The target is a DUF5615 domain-containing protein from Terriglobia, possibly a single domain of it. Its site combines an exposed strand with a neighbouring helix bearing hydrophobic and acidic side chains.

Target sequence: MRLLADENFPKPTVDLLRASGHDVLWARTDSRGWRDALLLELAESEGRIMLTLDKDFWQISVQRRIPLQRSGVVLFRHHPATPENLEKLVRTFAAAGKEWTGHISIVTAGAIQMLSSRKL

Starting nanobody (VHH): EVQLVESGGGLVQPGGSLRLSCAASGFTFSKSLLSWVRQAPGKGLEWVATIKPDGTKKDYVDSVKGRFTISRDNAKKSLYLQMNSLRAEDTAVYYCAALTRDEGDPNYVKEYRGQGTLVTVSS

The two are predicted to dock like this:
Amino acid sequence: MRLLADENFPKPTVDLLRASGHDVLWARTDSRGWRDALLLELAESEGRIMLTLDKDFWQISVQRRIPLQRSGVVLFRHHPATPENLEKLVRTFAAAGKEWTGHISIVTAGAIQMLSSRKL
Amino acid sequence: EVQLVESGGGLVQPGGSLRLSCAASGFTFSKSLLSWVRQAPGKGLEWVATIKPDGTKKDYVDSVKGRFTISRDNAKKSLYLQMNSLRAEDTAVYYCAALTRDEGDPNYVKEYRGQGTLVTVSS
Repeated sequence: MRLLADENFPKPTVDLLRASGHDVLWARTDSRGWRDALLLELAESEGRIMLTLDKDFWQISVQRRIPLQRSGVVLFRHHPATPENLEKLVRTFAAAGKEWTGHISIVTAGAIQMLSSRKL
Repeated sequence: EVQLVESGGGLVQPGGSLRLSCAASGFTFSKSLLSWVRQAPGKGLEWVATIKPDGTKKDYVDSVKGRFTISRDNAKKSLYLQMNSLRAEDTAVYYCAALTRDEGDPNYVKEYRGQGTLVTVSS
């Protein structure tokens, strides 16, 4: 998969994805507010799935009805949000075999929830 | 040294027009995703518009669609925002922003931003 990870992703999770053969672009940004739209546009432009830990980023994507024709958004949620726990979620994501393009999705320990961007 | 310098802000009456400019240097402008973002007094940052590196796709926040036009001139390393039918709620500091691949490590993207230009829409 072609992926775009936000700056909050733990290095071991990015390393895991790259070691599994995924093309991972990694953001180095210092501001969270307005950068979300820039990262979403980059993901759409390059045909990438956006990976985020930020609930606000995911909610903004849903509320703005952003068209995801070549991209998708995946929120990873775990409590506690340790690197080890996030690695488990990333393994689940990578193994799921789902079509993430066109969806705004959430991955938790117990579930994968996918919302089509066209139903927004 | 990366620089993004906004200009063209000022005081304008409702229904008026302004054209914002952003002069860029120190990075590969023609390969960068460019955006305008704004911050109204006492508010958080709001994304306004984005334009692809080659200019083929432009996207806008709903509140400015049909009134604002983003454009770029890669030869002049300049980004523009034409703002028409301005409203009081468009009052904000407007920032030029760029996302581009890190030249030292193409697996990373870097963000660059300017200092902003103030637009005040008041009767």

Numbering is sequential along each chain, without an antibody scheme. Initially, the binder's CDR3 pairs with the target strand at W26 and R28, its CDR1 and CDR2 face the helix around target E41, and its framework covers target W34. All structures and binding changes here are computational predictions, unconfirmed by measurement.

## Step 1: K52S/R101V

K52S/R101V scores below the starting design, which remains the running best. The shorter side chains presumably give up packing against target S45 and a salt bridge to target E46, but the variant cannot be placed reliably enough to tell.

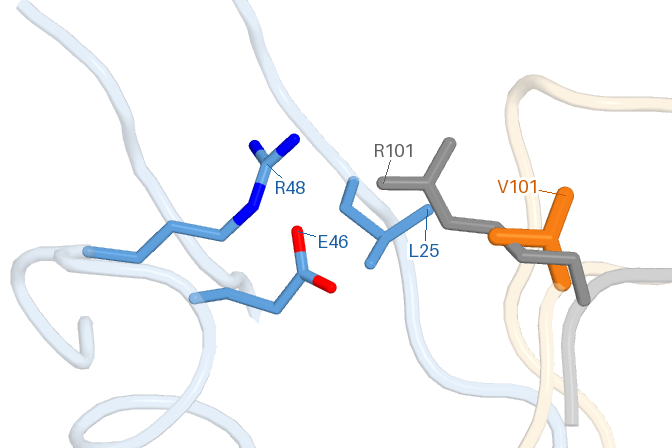
R101V beside target L25, E46 and R48, with the old side chain gray, the new one orange and target residues blue. Dashes in these pictures mark polar contacts in a single prediction; the text follows the consensus of the predictions, so the two can differ.

## Step 2: Y108W/K110W

Y108W/K110W is predicted to be strongly deleterious. Beforehand, binder Y108 rests on target W26 and R28, while binder K110 only grazes the latter. No dependable pose emerges, so crowding along the strand is only a guess.

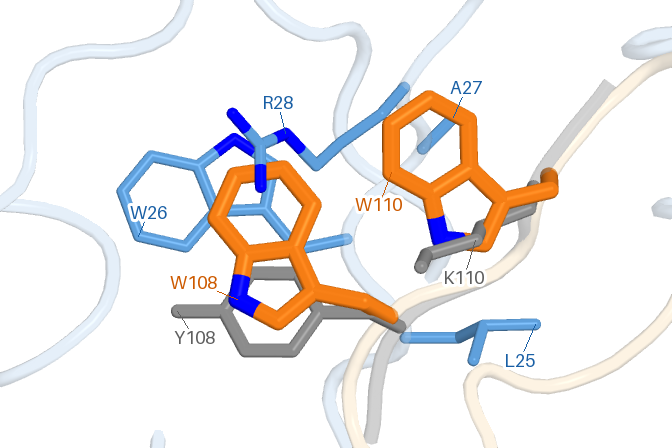
Y108W/K110W along target L25, W26, A27 and R28.

## Step 3: R101P/V109L

With R101P/V109L, the modelled interface deteriorates, and its geometry is uncertain. Proline cannot keep the salt bridge to target E46 and may distort CDR3. Leucine may also fit poorly where valine sat against target L25, A27 and L42.

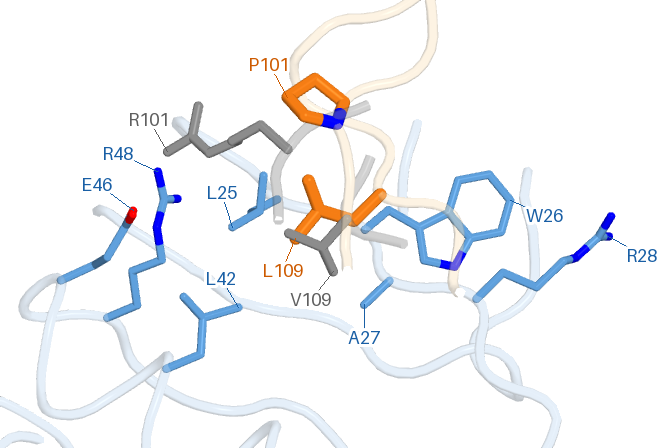
R101P/V109L near target L25, A27, L42 and E46.

## Step 4: K57R/R101H

K57R/R101H improves the modelled interface and becomes the running best. Binder R57 reaches target P67, where lysine only brushed target E41. Binder H101 trades the salt bridge to target E46 for a hydrogen bond, and may ease repulsion from target R2 and R48. Binder E111 also gains a salt bridge to target R35, so the credit cannot be assigned.

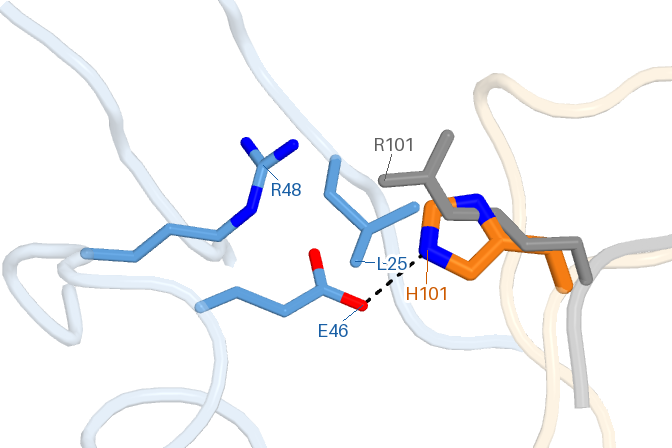
R101H beside target L25, E46 and R48.

## Step 5: K52W/V109I

K52W/V109I is predicted to be neutral and is not kept. Lysine hardly engaged the helix, whereas tryptophan hydrogen-bonds to target E41 and lies against E44 and S45. Isoleucine preserves the strand pairing but loses contact with target A27. Gains and losses may cancel, or both may be small.

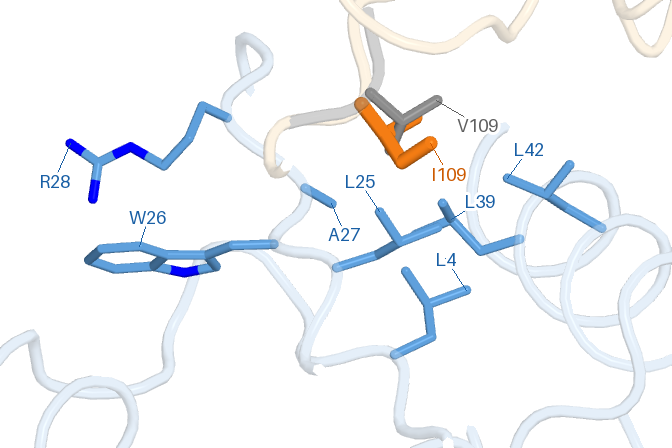
V109I among target L25, A27, L39 and L42.

## Step 6: H101R/N107Y

H101R/N107Y scores below the running best. Arginine restores the salt bridge to target E46 but brings positive charge near target R48. Tyrosine leans on target R18, replacing a hydrogen bond from the binder's backbone. Either mutation could be responsible.

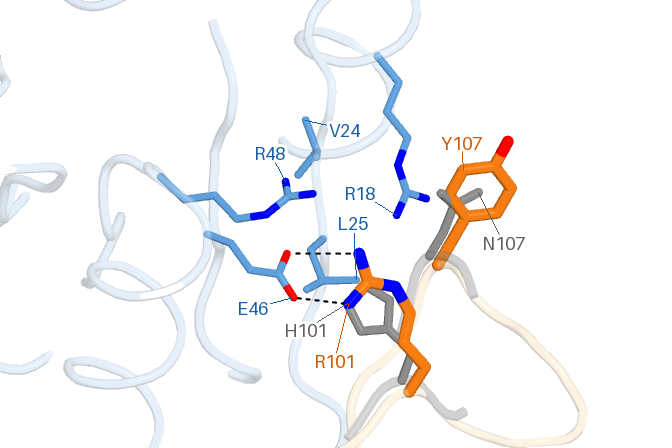
H101R/N107Y with target R18, L25, E46 and R48.

## Step 7: N107Y/V109S

N107Y/V109S makes the modelled interface deteriorate sharply. This time position 107 keeps its backbone bond to target R18. Serine still hydrogen-bonds to the strand but loses valine's packing against target A27 and L42, probably leaving a hydrophobic patch underfilled. The salt bridge to target R35 also disappears.

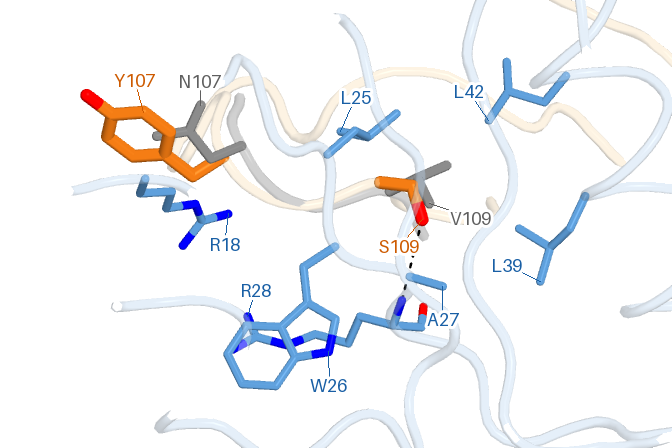
N107Y/V109S near target R18, L25, A27 and L42.

## Step 8: R57K/L99W

R57K/L99W is predicted to be deleterious. Lysine gives up the contact with target P67. Tryptophan retains leucine's partners, target L38, L39 and L42, and adds A27, but the binder shifts and its W47 leaves target W34. The larger ring may fit only at the expense of surrounding contacts.

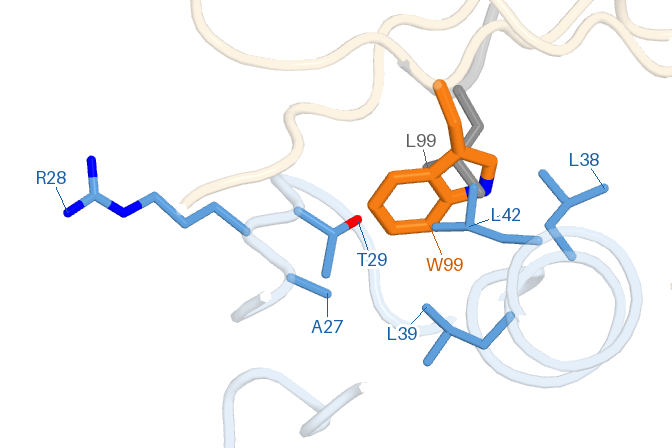
L99W against target A27, L38, L39 and L42.

## Step 9: L33N/K52W

L33N/K52W scores above the running best and replaces it. Leucine packed against target E41 and L42; asparagine instead hydrogen-bonds to target S45 and the E41 backbone. Tryptophan again bonds to target E41 and covers E44 and S45. Since K52W was part of a neutral pair in step 5, asparagine probably contributes, alone or with tryptophan, by matching this polar stretch of helix.

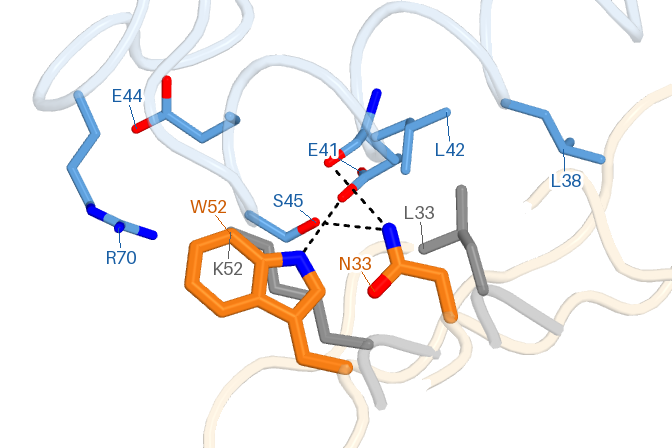
L33N/K52W facing target E41, L42, E44 and S45.

## Step 10: W52N/N107Y

Under W52N/N107Y, the modelled interface deteriorates markedly. Binder N52 scarcely reaches target E41, losing the ring's hydrogen bond and packing, while position 107 keeps its contacts. This points to the loss of tryptophan, although every pair containing N107Y has also fared poorly.

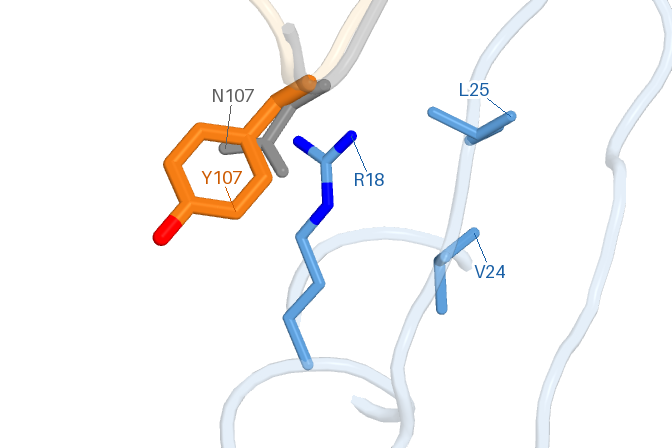
N107Y beside target R18, V24 and L25.

## Step 11: N33D/S35N

N33D/S35N scores level with the running best, which stays. Aspartate keeps the bond to target S45 but, lacking an amide donor, loses that to the E41 backbone. Binder N35 touches target L38 as serine did. Binder W52 also loses its hydrogen bond, so the contacts do not readily explain the tie.

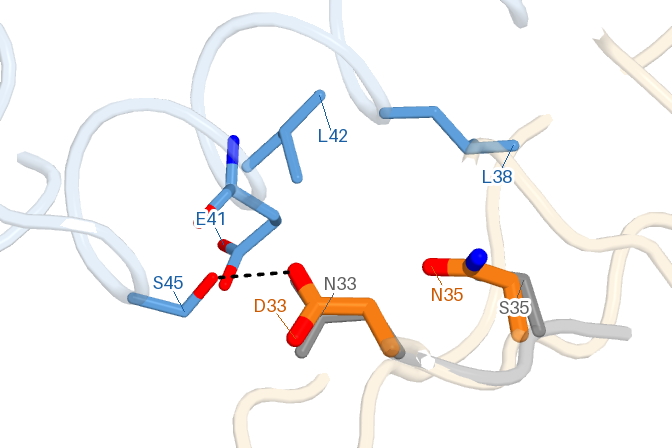
N33D/S35N with target L38, E41, L42 and S45.

## Step 12: T50R/Y108I

T50R/Y108I is predicted to be highly deleterious. Arginine adds a salt bridge to target E41, where threonine only packed, but binder N33 and W52 lose their hydrogen bonds to that residue. Isoleucine retains tyrosine's contacts with target W26 and R28, making disruption at the helix the likelier cause.

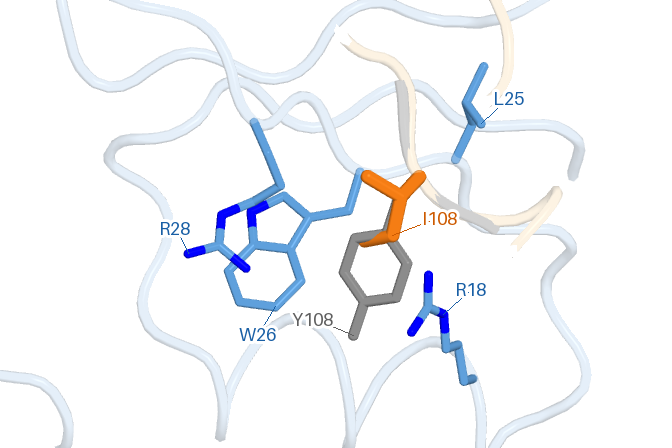
Y108I near target R18, W26 and R28.

## Step 13: N107D/V109F

N107D/V109F scores far below the running best and yields no trustworthy pose. Aspartate might be expected to suit target R18, which asparagine contacted. Phenylalanine, however, may be too large for valine's place among target L25, A27 and L42.

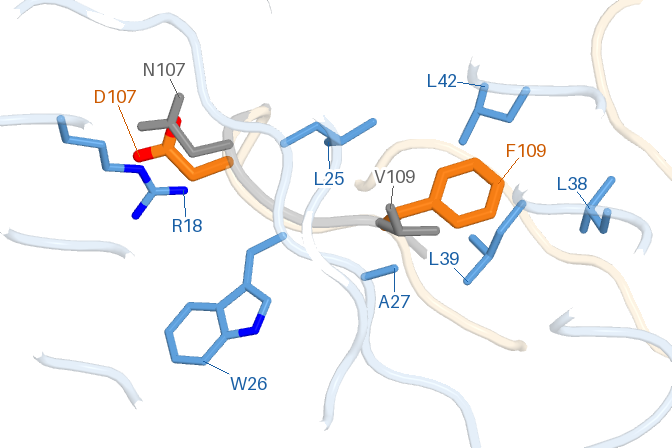
N107D/V109F with target R18, L25, A27 and L42.

## Step 14: H101Y/V109M

With H101Y/V109M, the modelled interface deteriorates severely. Histidine had bonded to target E46, and valine had nestled between strand and helix. Both replacements are longer and may crowd target L25, but their contacts cannot be established.

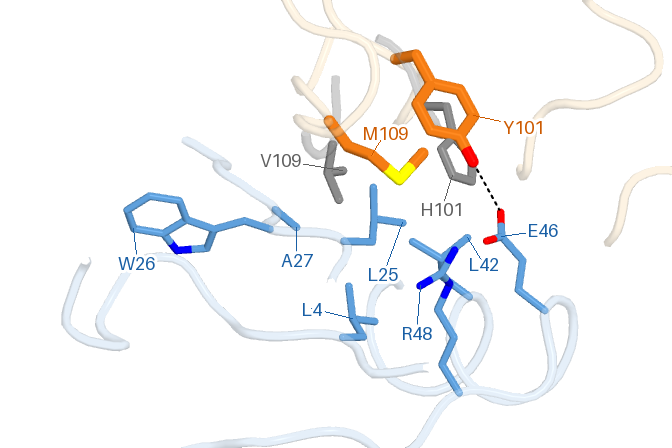
H101Y/V109M around target L25, A27, L42 and E46.

## Step 15: H101R/N107H

H101R/N107H is predicted to be beneficial and is carried forward. Arginine regains the salt bridge to target E46. Histidine stays against target R18, though the backbone bond to it is lost, and binder Y108 and V109 gain hydrogen bonds to target R28. The contrast with step 6 suggests that histidine suits position 107 better than tyrosine, but those designs also differ at positions 33 and 52.

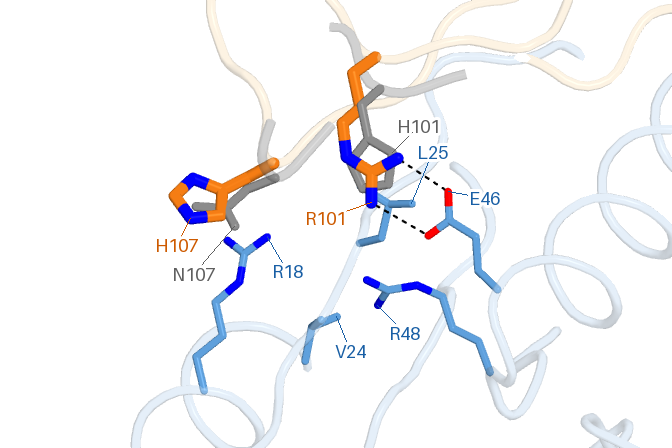
H101R/N107H beside target R18, L25, E46 and R48.

## Step 16: Y108I/V109L

Y108I/V109L scores far below the new running best. Binder I108 loses tyrosine's packing on target W26 and its hydrogen bond to R28. Leucine keeps valine's partners, yet binder N33 and W52 lose their hydrogen bonds to the helix, perhaps because the binder sits differently.

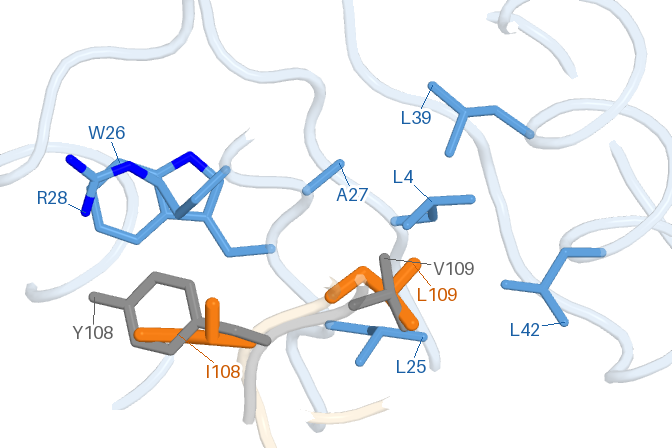
Y108I/V109L against target L25, W26, R28 and L42.

## Step 17: Y108I/V109I

Y108I/V109I is predicted to be neutral and is not adopted. Binder I108 contacts target W26 and R28 without tyrosine's hydrogen bond, and binder I109 keeps valine's contacts. Only position 109 differs from step 16, so isoleucine is clearly favored over leucine here. Like valine, it branches at the beta carbon, which probably suits both the strand conformation and the available space.

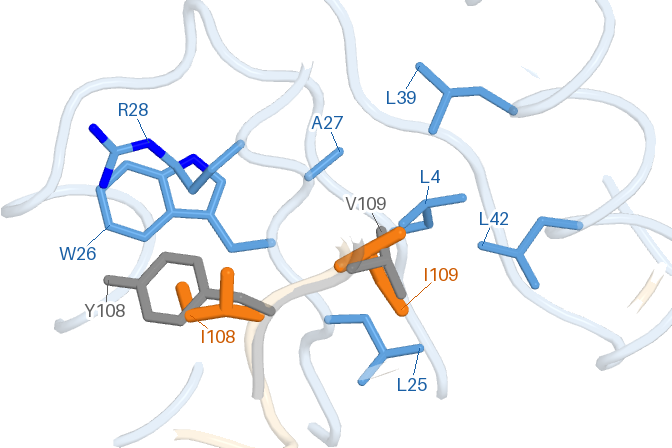
Y108I/V109I against target L25, W26, R28 and L42.

## Step 18: L34M/Y108I

L34M/Y108I scores about the same as the running best, which stands. Binder position 34 makes no lasting target contact with either side chain. Isoleucine keeps only the packing on target R28, again suggesting that tyrosine is dispensable and that T50R drove the loss in step 12.

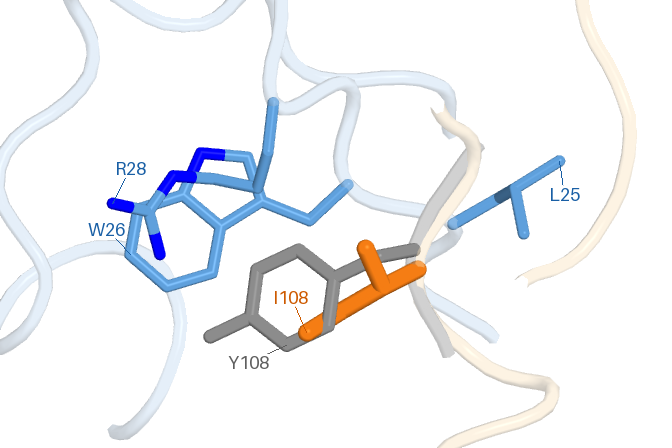
Y108I beside target L25, W26 and R28.

## The final design

The overall best comes from step 15 and carries L33N/K52W/K57R/N107H, with position 101 back at arginine. It scores far above the start, and its predicted interface is moderately confident.

Final sequence: EVQLVESGGGLVQPGGSLRLSCAASGFTFSKSNLSWVRQAPGKGLEWVATIWPDGTRKDYVDSVKGRFTISRDNAKKSLYLQMNSLRAEDTAVYYCAALTRDEGDPHYVKEYRGQGTLVTVSS

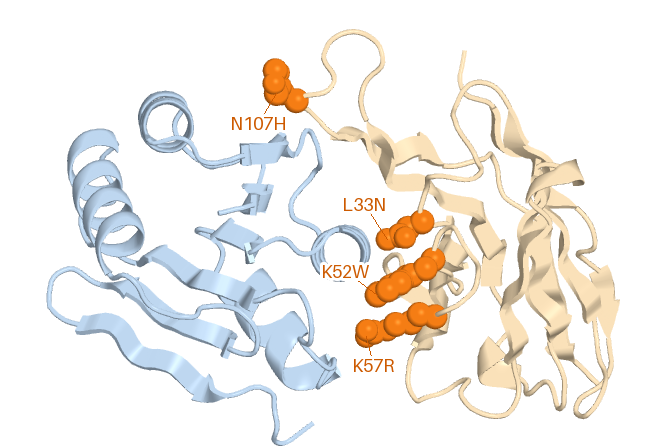
The final complex, with the target pale blue, the binder pale orange and side chains that differ from the start as orange spheres.

Along the target strand, the predictions favor backbone pairing from binder positions 107 and 109, with valine or isoleucine at 109 against target L25, A27 and L42. Histidine at 107 accompanies R101, which bridges to target E46, while 108 accepts tyrosine or isoleucine.

At the helix, they favor a small hydrogen-bonding residue at binder position 33 for target S45, and tryptophan at 52 across target E41, E44 and S45. Binder R57 ends in a salt bridge with target E44, and binder L99 covers target L38, L39 and L42. Binder V37, L45 and W47 surround target W34, and binder E111 pairs with target R35, though none of these four is varied.

The predictions argue against leucine at binder position 109. Less directly, because mutations come in pairs, they disfavor serine, methionine or phenylalanine there, tyrosine at 107, added tryptophans in CDR3, and arginine at 50, whose new salt bridge comes with the loss of existing hydrogen bonds.